Researcher: The target is a bacterial cation transport regulator.

Target sequence: MPYKTIKDLPEGVQHVLPHHAQEIYRAAYNNAHSQYFKKDTRRDPEDSLEEICHRVAWGAVKVVYRKNAQGKWVEK

Starting nanobody, numbered sequentially: EVQLVESGGGVVQPGGSLRLSCVASRIDVRRSMMAWYRQTPGNQRDWLATILPDGDTFYADSVKGRFTVSRDNAKNTVYLQMNSLRPEDTALYYCRDDIRDYWGQGTLVTVSS

Predicted complex (target, then binder):
Amino acid sequence: MPYKTIKDLPEGVQHVLPHHAQEIYRAAYNNAHSQYFKKDTRRDPEDSLEEICHRVAWGAVKVVYRKNAQGKWVEK
Amino acid sequence: EVQLVESGGGVVQPGGSLRLSCVASRIDVRRSMMAWYRQTPGNQRDWLATILPDGDTFYADSVKGRFTVSRDNAKNTVYLQMNSLRPEDTALYYCRDDIRDYWGQGTLVTVSS
Repeated sequence: MPYKTIKDLPEGVQHVLPHHAQEIYRAAYNNAHSQYFKKDTRRDPEDSLEEICHRVAWGAVKVVYRKNAQGKWVEK
Repeated sequence: EVQLVESGGGVVQPGGSLRLSCVASRIDVRRSMMAWYRQTPGNQRDWLATILPDGDTFYADSVKGRFTVSRDNAKNTVYLQMNSLRPEDTALYYCRDDIRDYWGQGTLVTVSS
């Protein structure tokens, strides 16, 4: 199910990421959910739709943000 | 249905160490966002640590540097190594599959003199 607001994201995501990164996460998750729902015949049988969408969402965040030496998430 | 079983809790002196285990069934810990939480009486559960499918880990500021989350994919098990334990770490510790919102029953850790 697509996330309507960042408050709906998994608690661990909300605790780890700054707000802007959470919006990137939410947008990427929702886009992947729409895309992979329509392509279920090509889905890896060991992956669930939820696992794929969360993996894509984290990937999108990591394109824009990185964890610095102090463990904080900053824009690249 | 998914089952998560925590173990390894106990009584330990301040400065001591414990390793908690979370054995999962009916999910693959390699493909999920696995997390540890803790709860003290009368309070909400607090997030402590998360391990991602790619192996990246994240920690709450309160435990960073003292706790380490890891997993053993062959045993489908997630671990929480807790070092330099303090009395304020006393709590019921839970493993959670954050993707599916499944919780274990918890394992009690008591840190006292």

Modeller: Every structure and binding effect here is computed, not measured.

Researcher: Could replacing the binder's D with S at position 54 and F with S at 58 tighten its predicted hold?

Modeller: No, the predicted hold is far looser. In the binder's CDR2 loop, D54 forms a salt bridge with target K62, while F58 rests against target V16, W58, K67 and W73. Serine supplies neither charge nor bulk, which may explain why no reliable pose emerges. The starting design remains the reference.

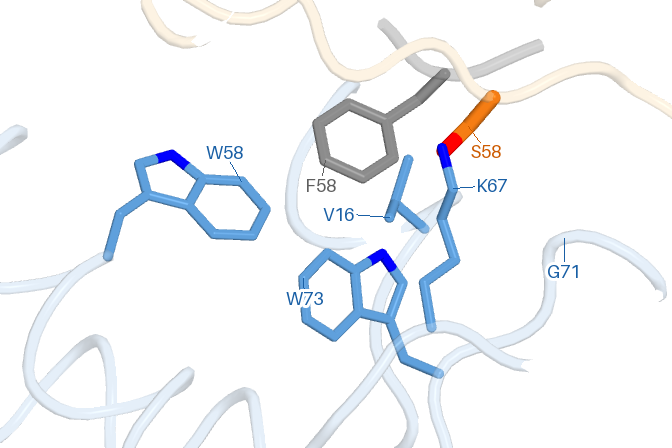
F to S at position 58 near target V16, W58 and W73, with the old side chain gray, the new one orange and target residues blue. Each close-up shows one of several predicted models, with close polar atoms joined by dashes; the text follows the consensus of the predictions, so the two can differ.

Researcher: Briefly: L to F at 52, D to H at 54, D to G at 98, and binding?

Modeller: They greatly impair predicted binding, and the pose is uncertain. The bridging aspartate goes again, a larger ring may crowd target W58 where L52 sits, and glycine could loosen CDR3. Their effects cannot be separated.

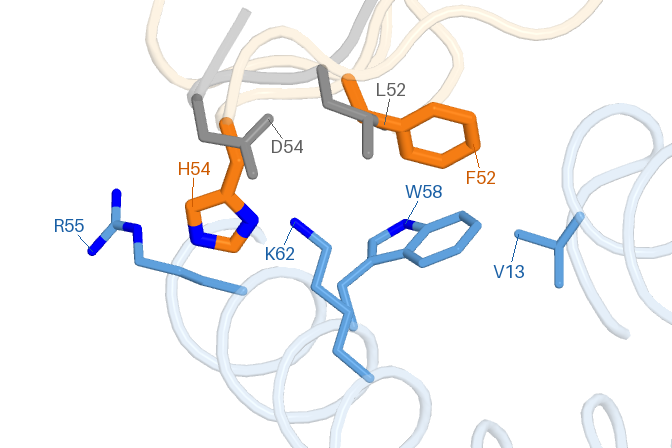
L to F at 52 and D to H at 54, near target W58 and K62.

Researcher: True or false: D to R at 54 with R to K at 96 would cost binding.

Modeller: True, much predicted binding is lost, with no dependable pose. Arginine puts a positive charge where D54 pairs with target K62. In CDR3, lysine keeps the charge of R96 but may not reach its partner, target E11.

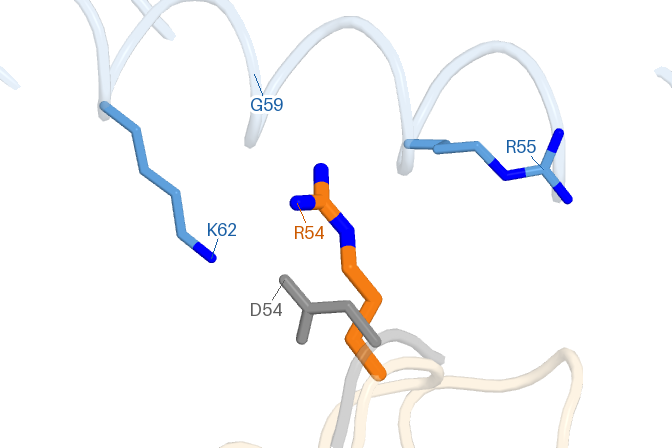
D to R at 54, near target R55 and K62.

Researcher: Sort L to F at 52, D to Y at 56 and D to P at 98: stronger binder, weaker, or no change?

Modeller: A far weaker binder is predicted, and its placement is unclear. D56 also pairs with target K62, and tyrosine lacks that charge. Extra bulk at 52 or a constrained backbone at 98 could contribute.

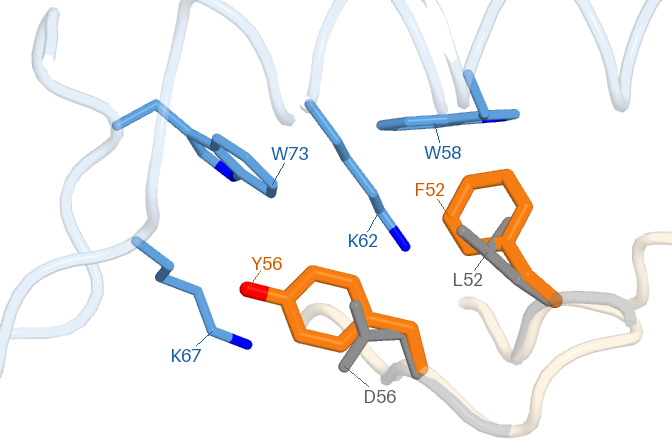
L to F at 52 and D to Y at 56, overlaid on the earlier pose near target W58, K62 and K67.

Researcher: Will the target be bound less tightly after R to Y at 31 and D to G at 56?

Modeller: Yes, far less tightly in the prediction, with no settled pose. R31 in CDR1 pairs with target D47, and D56 with target K62. Neutral replacements give up both salt bridges, a plausible cause.

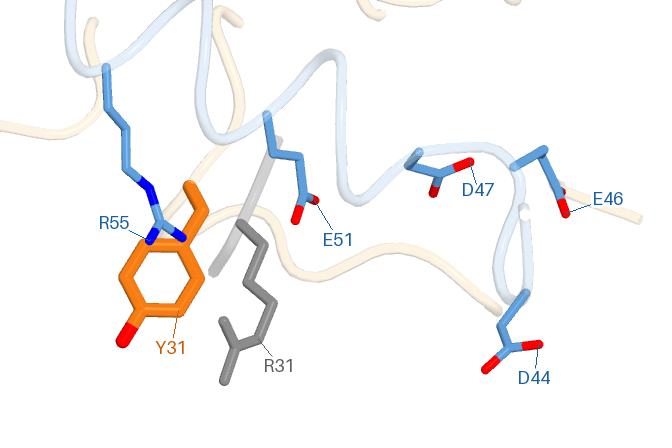
R to Y at 31, near target E46, D47 and E51.

Researcher: Could L to Q at 52, T to I at 57 and R to Y at 100 tighten the hold?

Modeller: No, the modelled hold is much looser and the pose unreliable. Glutamine brings polarity to the contact with target W58, and tyrosine cannot keep R100's salt bridge to target E51. T57 bonds to target K67 through backbone, so isoleucine's part is unclear. We still keep the starting design.

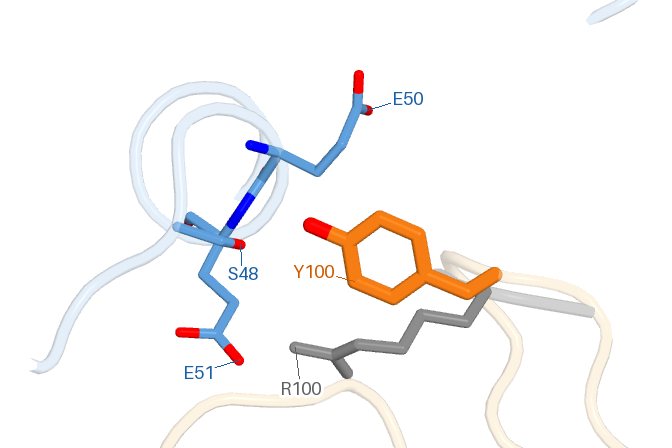
R to Y at 100, overlaid on the earlier pose near target S48, E50 and E51.

Researcher: And D to T at 28 with D to N at 101?

Modeller: They improve predicted binding and become the reference. Neither aspartate has a steady contact. Afterwards T28 only grazes target E46, N101 still has no regular partner, and binder R31 is no longer close to the like-charged target R55. Shedding negative charge may suit this acidic part of the target, though direct contacts explain little.

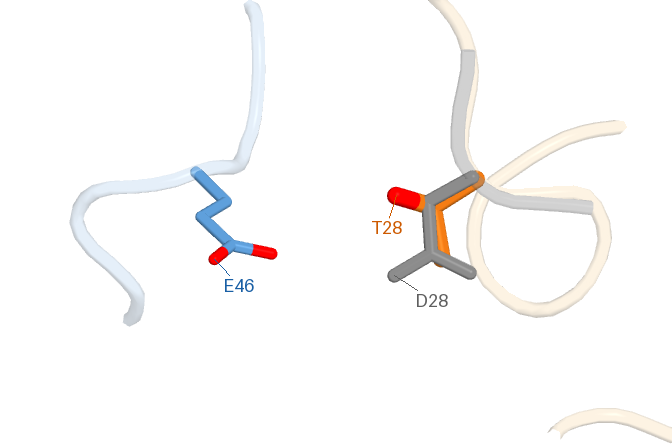
D to T at 28, near target E46.

Researcher: True or false: R to W at 31, D to M at 56 and F to D at 58 would cost binding.

Modeller: True, the predicted loss is large, and no clear pose remains. In the reference, R31 pairs with target D44 and D47, and D56 with target K62 and K67. Both become neutral, while position 58 brings a charge against nonpolar target V16 and W58. Any of these could hurt.

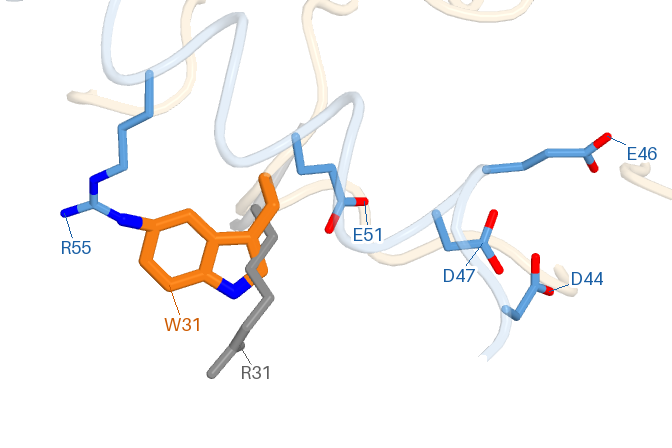
R to W at 31, near target D44, E46 and D47.

Researcher: Stronger, weaker or unchanged: R to K at 30, M to Y at 33 and T to R at 50?

Modeller: Much weaker by prediction, without a trustworthy pose. R30 has no steady partner, but M33 nestles against target P10, V13 and W58, and T50 just brushes target G12. Larger side chains may not fit there.

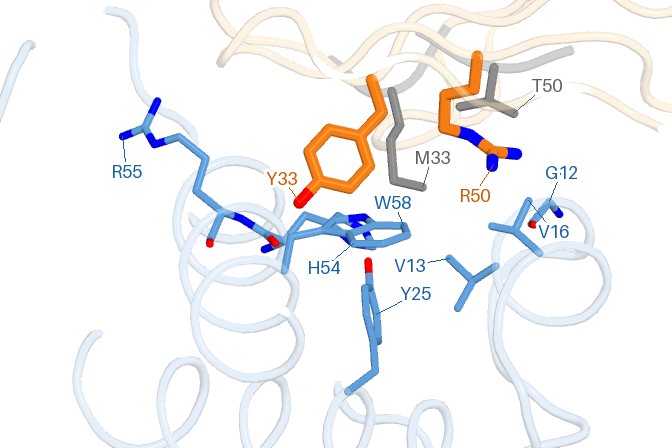
M to Y at 33 and T to R at 50, near target G12, V13 and W58.

Researcher: Will the target be bound less tightly after F to M at 58?

Modeller: No, it is predicted to be bound more tightly, and this becomes the reference. Methionine keeps the ring's contacts with target V16 and W58 and adds target G12. Binder M33 meanwhile trades target V13 and W58 for H54. A flexible nonpolar chain may fit this patch better than a flat ring.

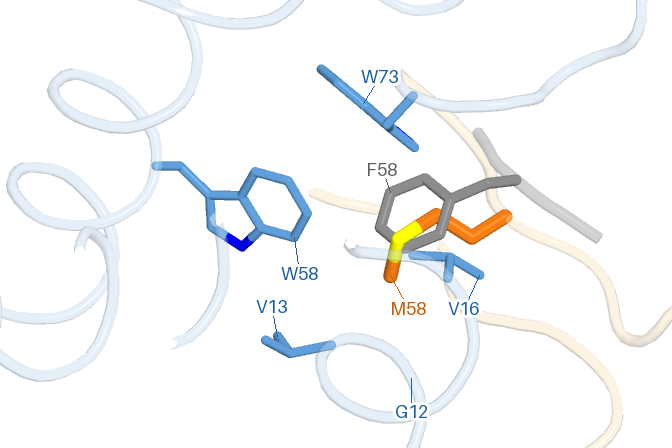
F to M at 58, near target G12, V16 and W58.

Researcher: Could M to L at 58, I to T at 99 and R to H at 100 tighten the hold?

Modeller: Yes, the predicted hold is far tighter, and all three carry forward. Leucine keeps methionine's contacts and adds target W73. Threonine lies against target E50, E51 and H54, as isoleucine does. Histidine keeps the hydrogen bond to target S48 and exchanges the salt bridge to target E51 for a hydrogen bond. Fuller nonpolar packing and a compact, polar CDR3 may both help, but no replacement can be credited alone.

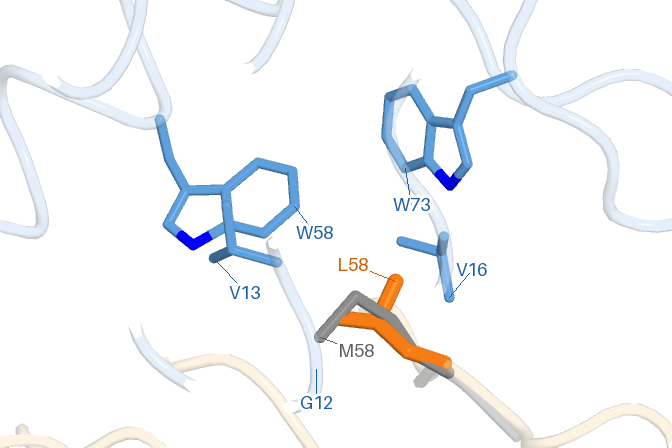
M to L at 58, near target G12, V16, W58 and W73.

Researcher: What do D to E at 54 and T to N at 99 do to binding?

Modeller: They sharply impair it in the prediction. Glutamate still pairs with target K62, but asparagine keeps only target H54, leaving E50 and E51. Binder H100 now touches target E50 but loses its hydrogen bond to E51, and binder D56 loses target K67. Side-chain shape seems to matter as well as charge.

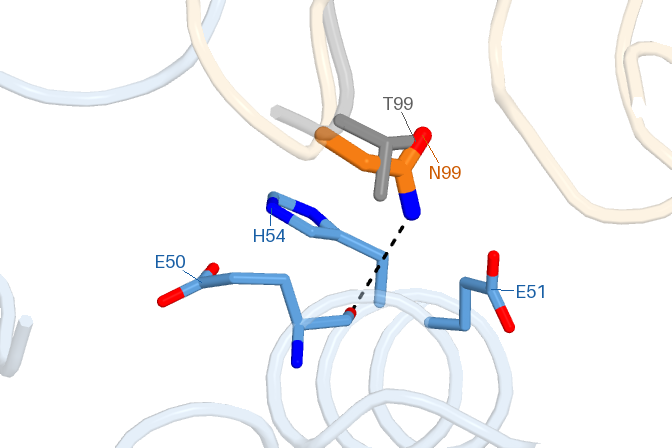
T to N at 99, near target E50, E51 and H54.

Researcher: True or false: D to K at 56 with L to K at 58 would cost binding.

Modeller: True, predicted binding falls steeply and the pose is in doubt. One lysine probably repels target K62 and K67, the partners of D56. The other puts charge into leucine's nonpolar patch.

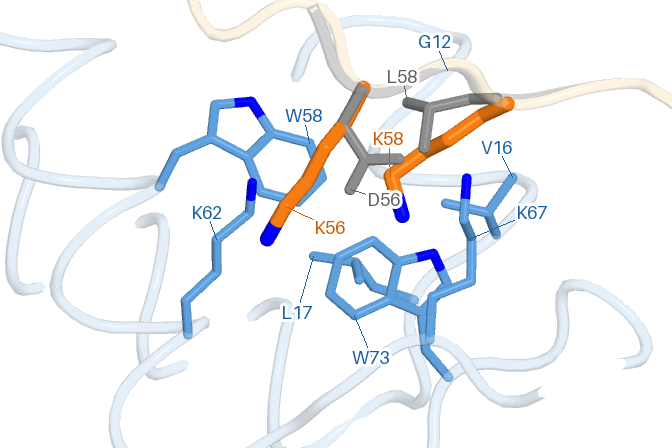
D to K at 56 and L to K at 58, overlaid on the earlier pose near target V16, W58, K62 and K67.

Researcher: Sort L to P at 58: stronger, weaker or no change?

Modeller: A much weaker predicted binder. Of leucine's partners, proline retains only target V16. Binder D56 loses its bridge to target K62, and binder T57 its backbone bond to target K67, suggesting that proline distorts this stretch besides underfilling the patch.

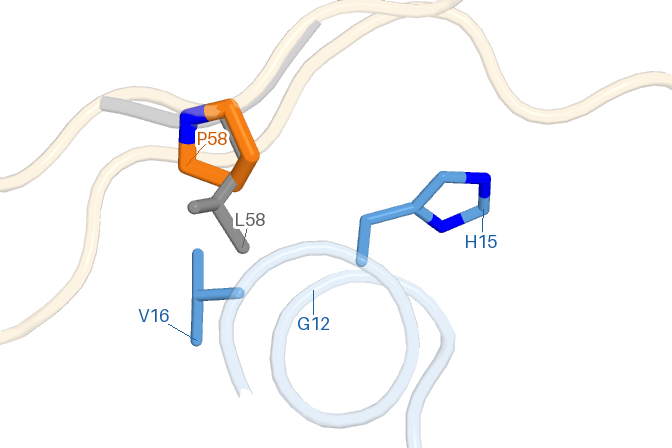
L to P at 58 near target G12, H15 and V16, with the old binder overlaid on the new pose.

Researcher: Will the target be bound less tightly after R to S at 30?

Modeller: No, about equally tightly by prediction. Neither side chain has a steady target contact, which likely explains the tolerance. The reference keeps R30.

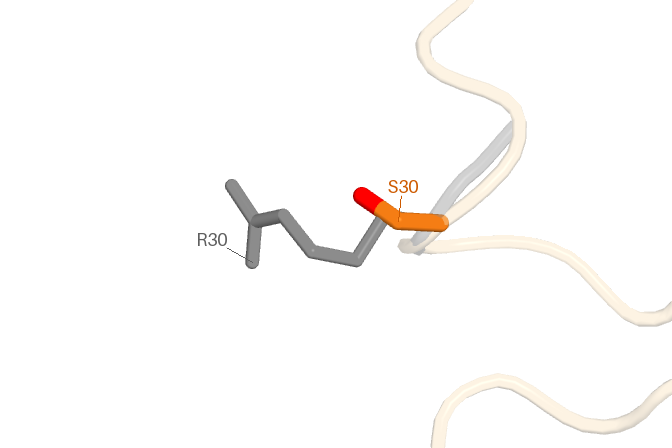
R to S at 30, with no target residue close enough to draw.

Researcher: Could R to N at 31, M to H at 33 and D to T at 54 tighten the hold?

Modeller: No, the computed hold is far looser. H33 gains hydrogen bonds to target Y25 and H54, and binder R30 now pairs with target E51. But position 31 loses its bridges to target E46 and D47, and position 54 leaves target K62 for R55 and W58. The pose shifts, taking CDR2 off target K67 and W73. The new bonds apparently cannot compensate.

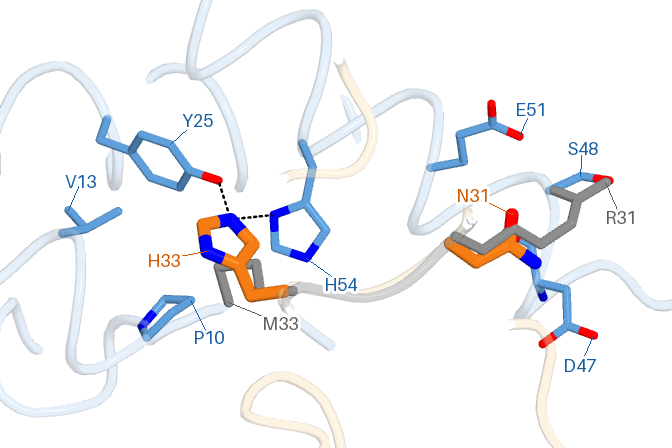
R to N at 31 and M to H at 33 near target Y25, D47 and H54, with the old binder overlaid on the new pose.

Researcher: Briefly: D to Y at 54, L to N at 58, and binding?

Modeller: They badly impair predicted binding. Tyrosine only skims target K62, where aspartate forms a bridge. Asparagine keeps target V16 and hydrogen-bonds to target W73 but loses G12 and W58, probably a poor trade on a nonpolar surface.

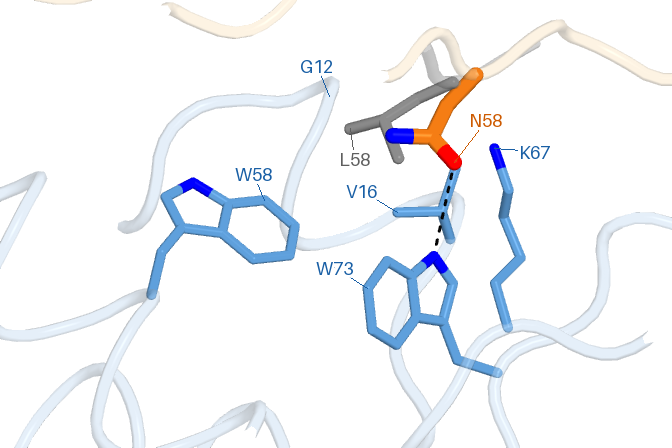
L to N at 58, near target V16, W58 and W73.

Researcher: Which design is best overall, and what does this target want?

Modeller: The reference carrying T28, L58, T99, H100 and N101 has a confidently modelled interface and is predicted to bind far better than the start.

Its sequence: EVQLVESGGGVVQPGGSLRLSCVASRITVRRSMMAWYRQTPGNQRDWLATILPDGDTLYADSVKGRFTVSRDNAKNTVYLQMNSLRPEDTALYYCRDDTHNYWGQGTLVTVSS

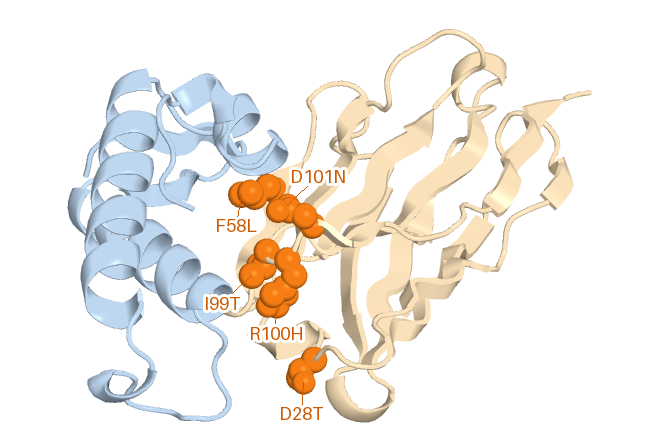
The whole final complex, target pale blue and binder pale orange, with side chains that differ from the start as orange spheres.

The predictions favor a nonpolar, aliphatic side chain at binder position 58, with leucine covering target G12, V16, W58 and W73. Binder M33, L52 and framework W47 extend that packing, while T57 bonds to target K67 through backbone.

They also favor matched charges: binder D54 and D56 facing target K62 and K67, and binder R31 facing target E46 and D47. Compact, polar T99 and H100 appear to suit the region around target E51, and neutral residues do better as a pair at 28 and 101.

They disfavor proline at binder position 58. Judging only from combined replacements, they also disfavor polar or charged residues there, extra bulk at 33, 50 or 52, and loss of charge at 31, 54 or 56.